# Binding a mixed polar and hydrophobic face of an ABM domain

This site on an ABM domain-containing protein from Vibrionaceae mixes hydrophobic side chains with acids, amides and lysines, mostly on helices. An antibody Fv has to cover the greasy patches while finding partners for the polar groups it shields from water. All structures and binding outcomes here are computed, not measured.

Target: MENVIEIVQFKLKEGTDTAQFLADSEATLSFITKSEGFLYRSLSLNEETLQWTDVTYWKTMENAKAAFDDFMKHEQAQQMVSHIEENSVVMSHGVVKMDAMSKCT

Starting Fv: VH: QVQLVQSGAEVKKPGASVKVSCKAFGYTFTLYHIHWVRQAPGQGLEWVGWIDPKSGETNYAQKFQGRVTMTRDTSISTAYMELSRLRSDDTAVYYCARQLGLFGVLDIWGQGTMVTVSS VL: DIQMTQSPSSVSASVGDRVTIACRASESVRQRLNWYQQRPGKAPQLLIYAVSNLASGVPSRFSGSGSGTDFTLTINSLQPEDFATYYCQQYQNGGITFGGGTKLEIK

Numbering is sequential along each chain. Binder residues are labelled heavy or light, and unlabelled residues belong to the target. The starting Fv is the first lead.

## Round 1: heavy L102N, light Y91N

The predicted verdict on heavy L102N with light Y91N is strongly detrimental. In the current lead, heavy Leu102 in CDR-H3 rests against Val81, Ile84 and Val89, while light Tyr91 in CDR-L3 hydrogen-bonds to Glu86. The variant has no reliable pose. A small amide probably replaces neither side chain well, but the two effects cannot be separated.

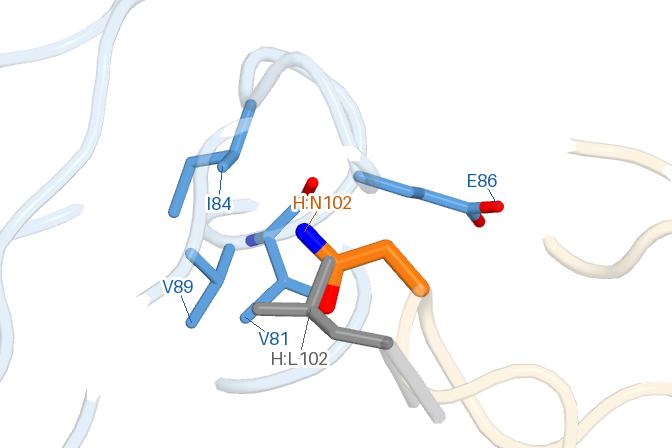
Heavy L102N laid onto the earlier pose near Val81, Ile84 and Val89, with the old side chain gray, the new one orange and target residues blue. The close-ups each come from a single predicted structure, whose polar contacts are dashed; the description keeps to bonds found in a majority of the models.

## Round 2: light R32F

Here's what light R32F does: it leaves predicted affinity about the same. In CDR-L1, light Arg32 hydrogen-bonds to the backbone of Glu86 and Val89 and touches Asn87. Phenylalanine meets Met91 instead, and heavy Asp52 gains a salt bridge to Lys13. Gains and losses may cancel, and the change is not kept.

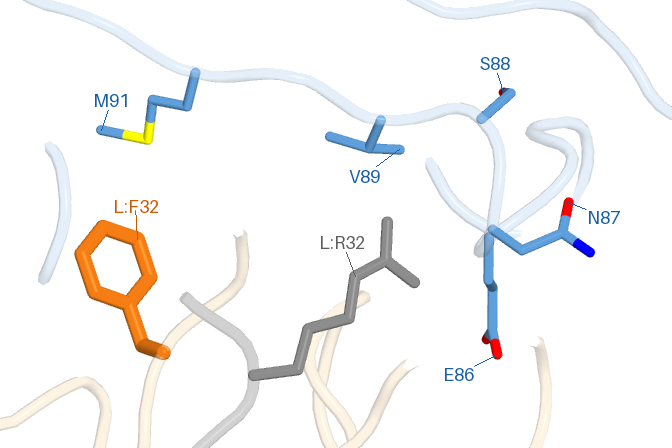
Light R32F with Glu86, Asn87, Val89 and Met91.

## Round 3: heavy Y32S

Grafting heavy Y32S onto the current lead greatly loosens its predicted grip. Heavy Tyr32 in CDR-H1 lies against Gln78, and with serine there the Fv cannot be placed confidently. Serine retains a hydroxyl, so the ring's bulk and reach seem to be what is missing.

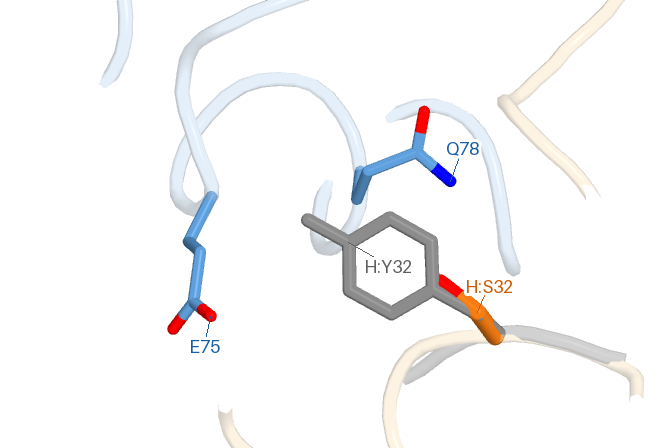
Heavy Y32S laid onto the earlier pose, beside Glu75 and Gln78.

## Round 4: heavy Y27Q, heavy G101F

The variant with heavy Y27Q and G101F is modelled as a badly compromised binder, with no dependable pose. In the lead, heavy Tyr27 only grazes Glu75, whereas the backbone of heavy Gly101 hydrogen-bonds to Gln78. A phenyl ring might crowd that spot, though either change could be responsible.

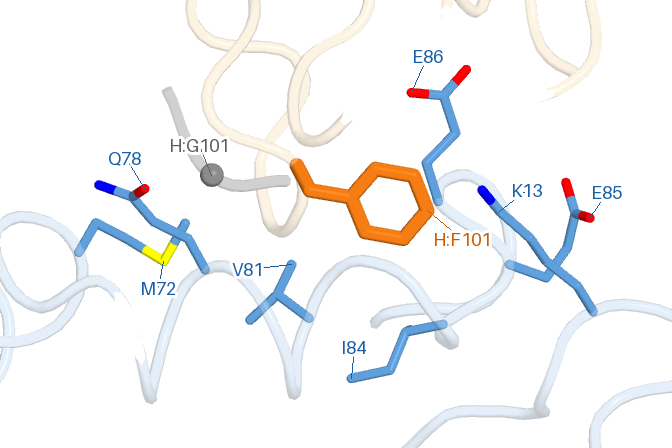
Heavy G101F with Met72, Gln78, Val81 and Glu86.

## Round 5: heavy Y27D, light R32Q, light G94F

For heavy Y27D with light R32Q and G94F, the computed verdict is severely detrimental. No trustworthy pose emerges. The changes put an acid near Glu75, remove the arginine that bonds to Glu86 and Val89, and add bulk beside Asn87. Any of these could contribute.

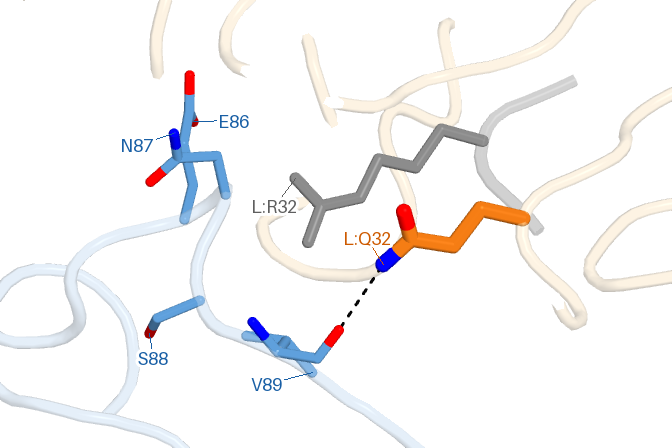
Light R32Q with Glu86, Asn87, Ser88 and Val89.

## Round 6: heavy G101N, light S52D

Together, heavy G101N and light S52D raise predicted affinity, and this variant becomes the current lead. Heavy Asn101 keeps the backbone bond to Gln78, adds hydrogen bonds to that residue's side chain and backbone, and nestles against Val81 and Ser82. An amide suits a glutamine partner because both can donate and accept.

In CDR-L2, light Ser52 has no stable contact, but aspartate there forms a salt bridge with Lys65. Nearby, light Asn53 reaches Phe68 and light Ser56 bonds to Lys73, while light Arg32 loses its bond to Val89. Both changes plausibly help.

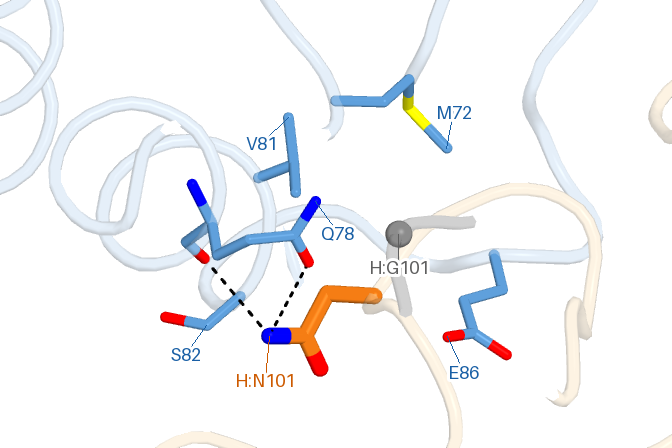
Heavy G101N with Gln78, Val81 and Ser82.

## Round 7: heavy Y32H, heavy F103W, light N93L

Adding heavy Y32H, heavy F103W and light N93L sharply weakens the modelled grip. In the lead, heavy Tyr32 covers Glu75 and Gln78, heavy Phe103 sits among Phe68, Val89 and Met91, and the light Asn93 backbone bonds to Asn87. Resizing both rings may spoil their fit, but the variant's pose is too uncertain to tell.

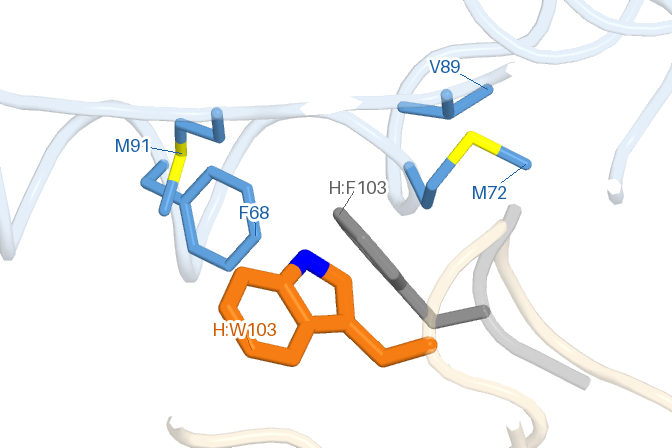
Heavy F103W with Phe68, Met72, Val89 and Met91.

## Round 8: heavy Q99R, heavy N101E, light R30L

With heavy Q99R, heavy N101E and light R30L, the Fv is predicted to be a weaker binder. Heavy Gln99 only brushes Glu86, while arginine forms a salt bridge with it. However, heavy Glu101 keeps the packing but none of the hydrogen bonds to Gln78, and light Leu30 gives up arginine's faint contacts from Asn87 to Val90. Light Gln31 also lets go of Met91. These losses appear to outweigh the new charge pair.

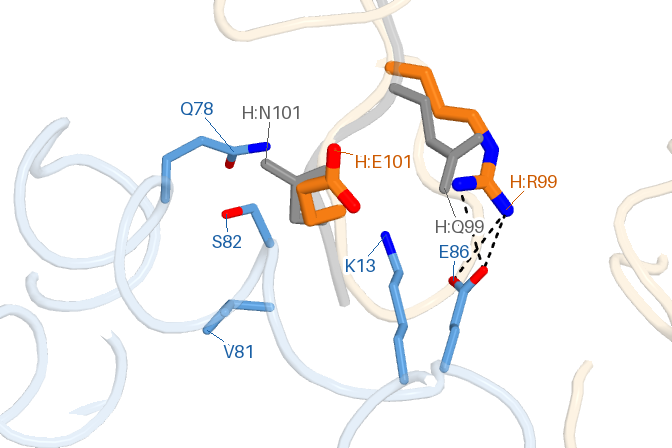
Heavy N101E and Q99R with Gln78, Val81, Ser82 and Glu86.

## Round 9: light R32F, light L54K, light Y91W

The predicted verdict on light R32F, L54K and Y91W is beneficial, and all three enter the current lead. Light Phe32 lies against Glu86 and Asn87, which the arginine by now only skims. Light Trp91 stays against Glu86 without tyrosine's hydrogen bond, and light Lys54, like the leucine, hardly reaches Asp69. Heavy Asn101 loses its bond to the Gln78 backbone.

Broader aromatic cover may explain the gain. Light R32F alone is neutral in round 2, so any benefit from it probably depends on its surroundings.

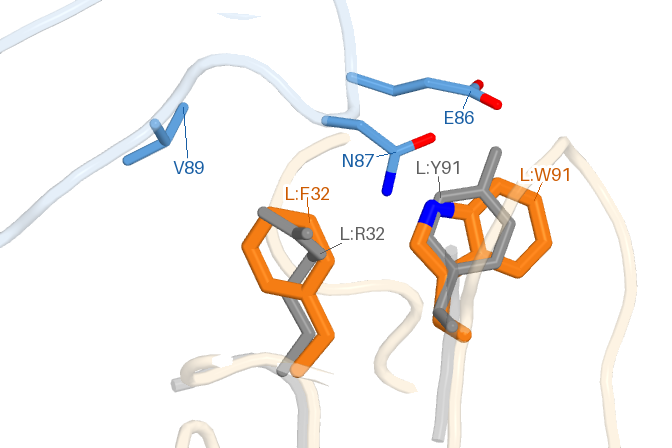
Light R32F and Y91W with Glu86, Asn87 and Val89.

## Round 10: heavy L31S, light Y49K

Heavy L31S with light Y49K lowers predicted affinity steeply. Heavy Leu31 spans Glu75, Gln78 and Gln79, and serine holds none of them. Light Tyr49, a framework residue, covers Phe68 and Met72 and hydrogen-bonds to Asp69. Lysine keeps Met72 and forms a salt bridge with Asp69 but abandons Phe68. The new charge pair apparently cannot repay the lost packing.

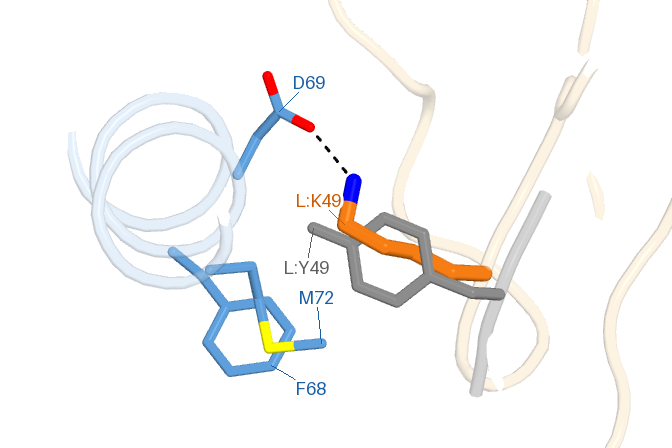
Light Y49K with Phe68, Asp69 and Met72.

## Round 11: heavy L100I, heavy N101G, light A55K

Grafting heavy L100I, heavy N101G and light A55K onto the current lead greatly loosens its expected grip. Heavy Ile100 keeps leucine's contact with Met72 but loses Gln78, and heavy Gly101 retains only its backbone bond. Light Lys55 finds no stable partner, where alanine grazes Asp69. The pose also shifts, bringing heavy Glu57 near the like-charged Glu85. A poorer hold around Gln78 is a likely contributor.

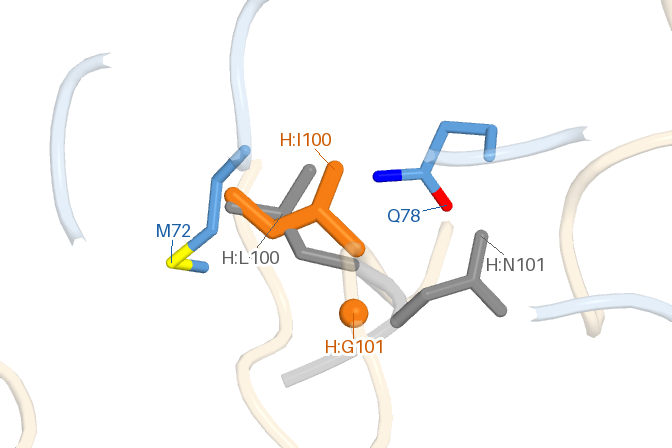
Heavy N101G and L100I with Met72 and Gln78, the old binder laid onto the new pose.

## Round 12: heavy Y32M, light R30A, light D52S

The variant carrying heavy Y32M, light R30A and light D52S is modelled as a far poorer binder. It removes the ring over Glu75 and Gln78, the arginine bonded to the Asn87 backbone, and the acid paired with Lys65. Its pose is unreliable, and the cost cannot be divided among the three.

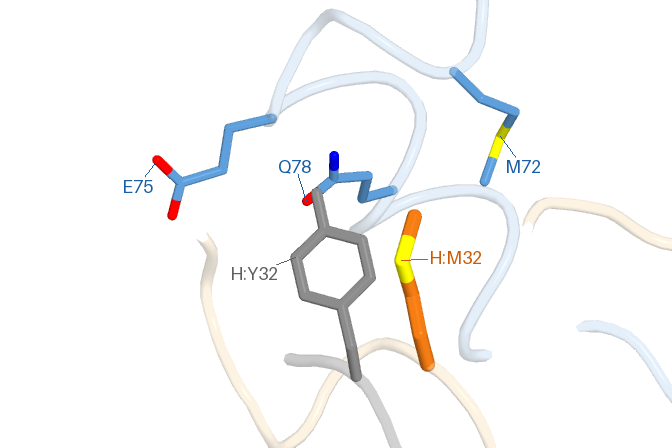
Heavy Y32M with Met72, Glu75 and Gln78.

## Round 13: heavy Q99K

For heavy Q99K, the computed verdict is beneficial, and the change joins the current lead. Heavy Gln99 has no lasting target contact, whereas lysine forms a salt bridge with Glu86. Heavy Asn101 also regains its bond to the Gln78 backbone. Charge pairing is the likely reason for the gain. Arginine makes the same bridge in round 8, so the loss there may stem from the accompanying changes.

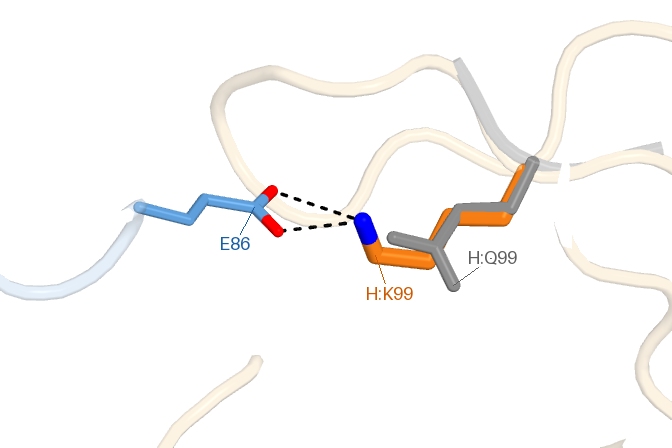
Heavy Q99K with Glu86.

## Round 14: heavy N101Y

Here's what heavy N101Y does: it lowers predicted affinity. Tyrosine preserves the backbone bond to Gln78 and the packing against Val81 and Ser82, but not the hydrogen bonds made by asparagine's side chain. Heavy Leu31 also slips off Gln78, and heavy Leu102 off Val89. This isolated change suggests that a compact amide serves better here than bulk.

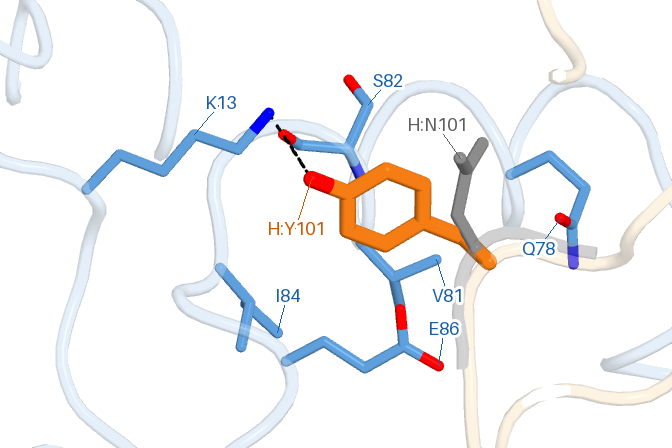
Heavy N101Y with Gln78, Val81 and Ser82.

## Round 15: heavy Y27R, light R30Y

Adding heavy Y27R and light R30Y loosens the lead's predicted grip. Despite its opposite charge, heavy Arg27 only grazes Glu75, as tyrosine does. Light Tyr30 drops arginine's bond to the Asn87 backbone without a replacement, and heavy Tyr32 loses Glu75. The pair seems to give up contacts for no return.

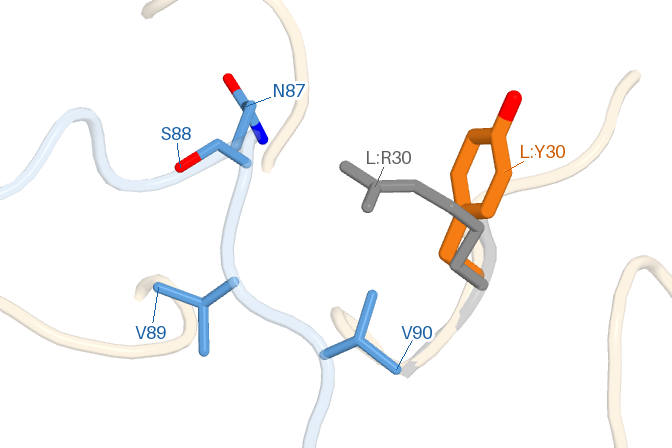
Light R30Y with Asn87, Ser88, Val89 and Val90.

## Round 16: heavy N101L, heavy F103Y, light R30Y

With heavy N101L, heavy F103Y and light R30Y, the Fv is predicted to be a much weaker binder. Heavy Leu101 fits against Gln78, Val81 and Ser82, but its side chain cannot hydrogen-bond. Heavy Tyr103 keeps Phe68 and its backbone bond to Glu86 but loses Val89 and Met91, perhaps because a hydroxyl suits that greasy patch poorly. Light Tyr30 again lacks the Asn87 bond.

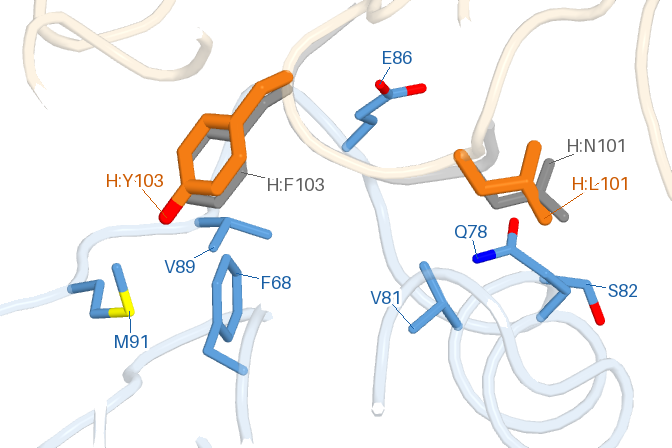
Heavy N101L and F103Y with Phe68, Gln78, Val81, Val89 and Met91.

## What the predictions favor

The best design is the lead from round 13, predicted to bind far better than the start and modelled with a confident interface. It carries heavy Q99K and G101N with light R32F, S52D, L54K and Y91W.

Final Fv: VH: QVQLVQSGAEVKKPGASVKVSCKAFGYTFTLYHIHWVRQAPGQGLEWVGWIDPKSGETNYAQKFQGRVTMTRDTSISTAYMELSRLRSDDTAVYYCARKLNLFGVLDIWGQGTMVTVSS VL: DIQMTQSPSSVSASVGDRVTIACRASESVRQFLNWYQQRPGKAPQLLIYAVDNKASGVPSRFSGSGSGTDFTLTINSLQPEDFATYYCQQWQNGGITFGGGTKLEIK

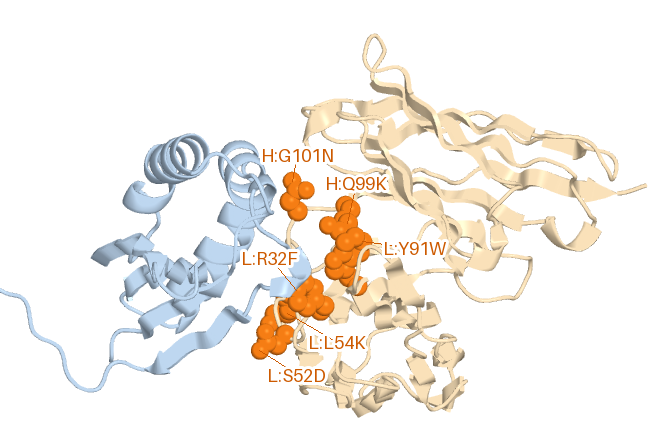
The final complex, with the target pale blue, the binder pale orange and side chains that differ from the start as orange spheres.

Single changes give the clearest preferences: a tyrosine ring at heavy 32 against Glu75 and Gln78, a lysine at heavy 99 for Glu86, and a compact amide at heavy 101 for Gln78.

Combined changes give less direct support for the rest. The predictions favor leucines at heavy 31, 100 and 102, with heavy Phe103 and light Tyr49, to cover the helical face and the hydrophobic patch of Phe68, Met72, Val89 and Met91. They also favor aromatic rings at light 32 and 91 over Glu86, an acid at light 52 for Lys65, and arginine at light 30 for the Asn87 backbone.

They argue against shrinking the packing residues or making them more polar, against exchanging the hydrogen bonds to Gln78 for bulk, and against gaining a salt bridge while giving up established contacts.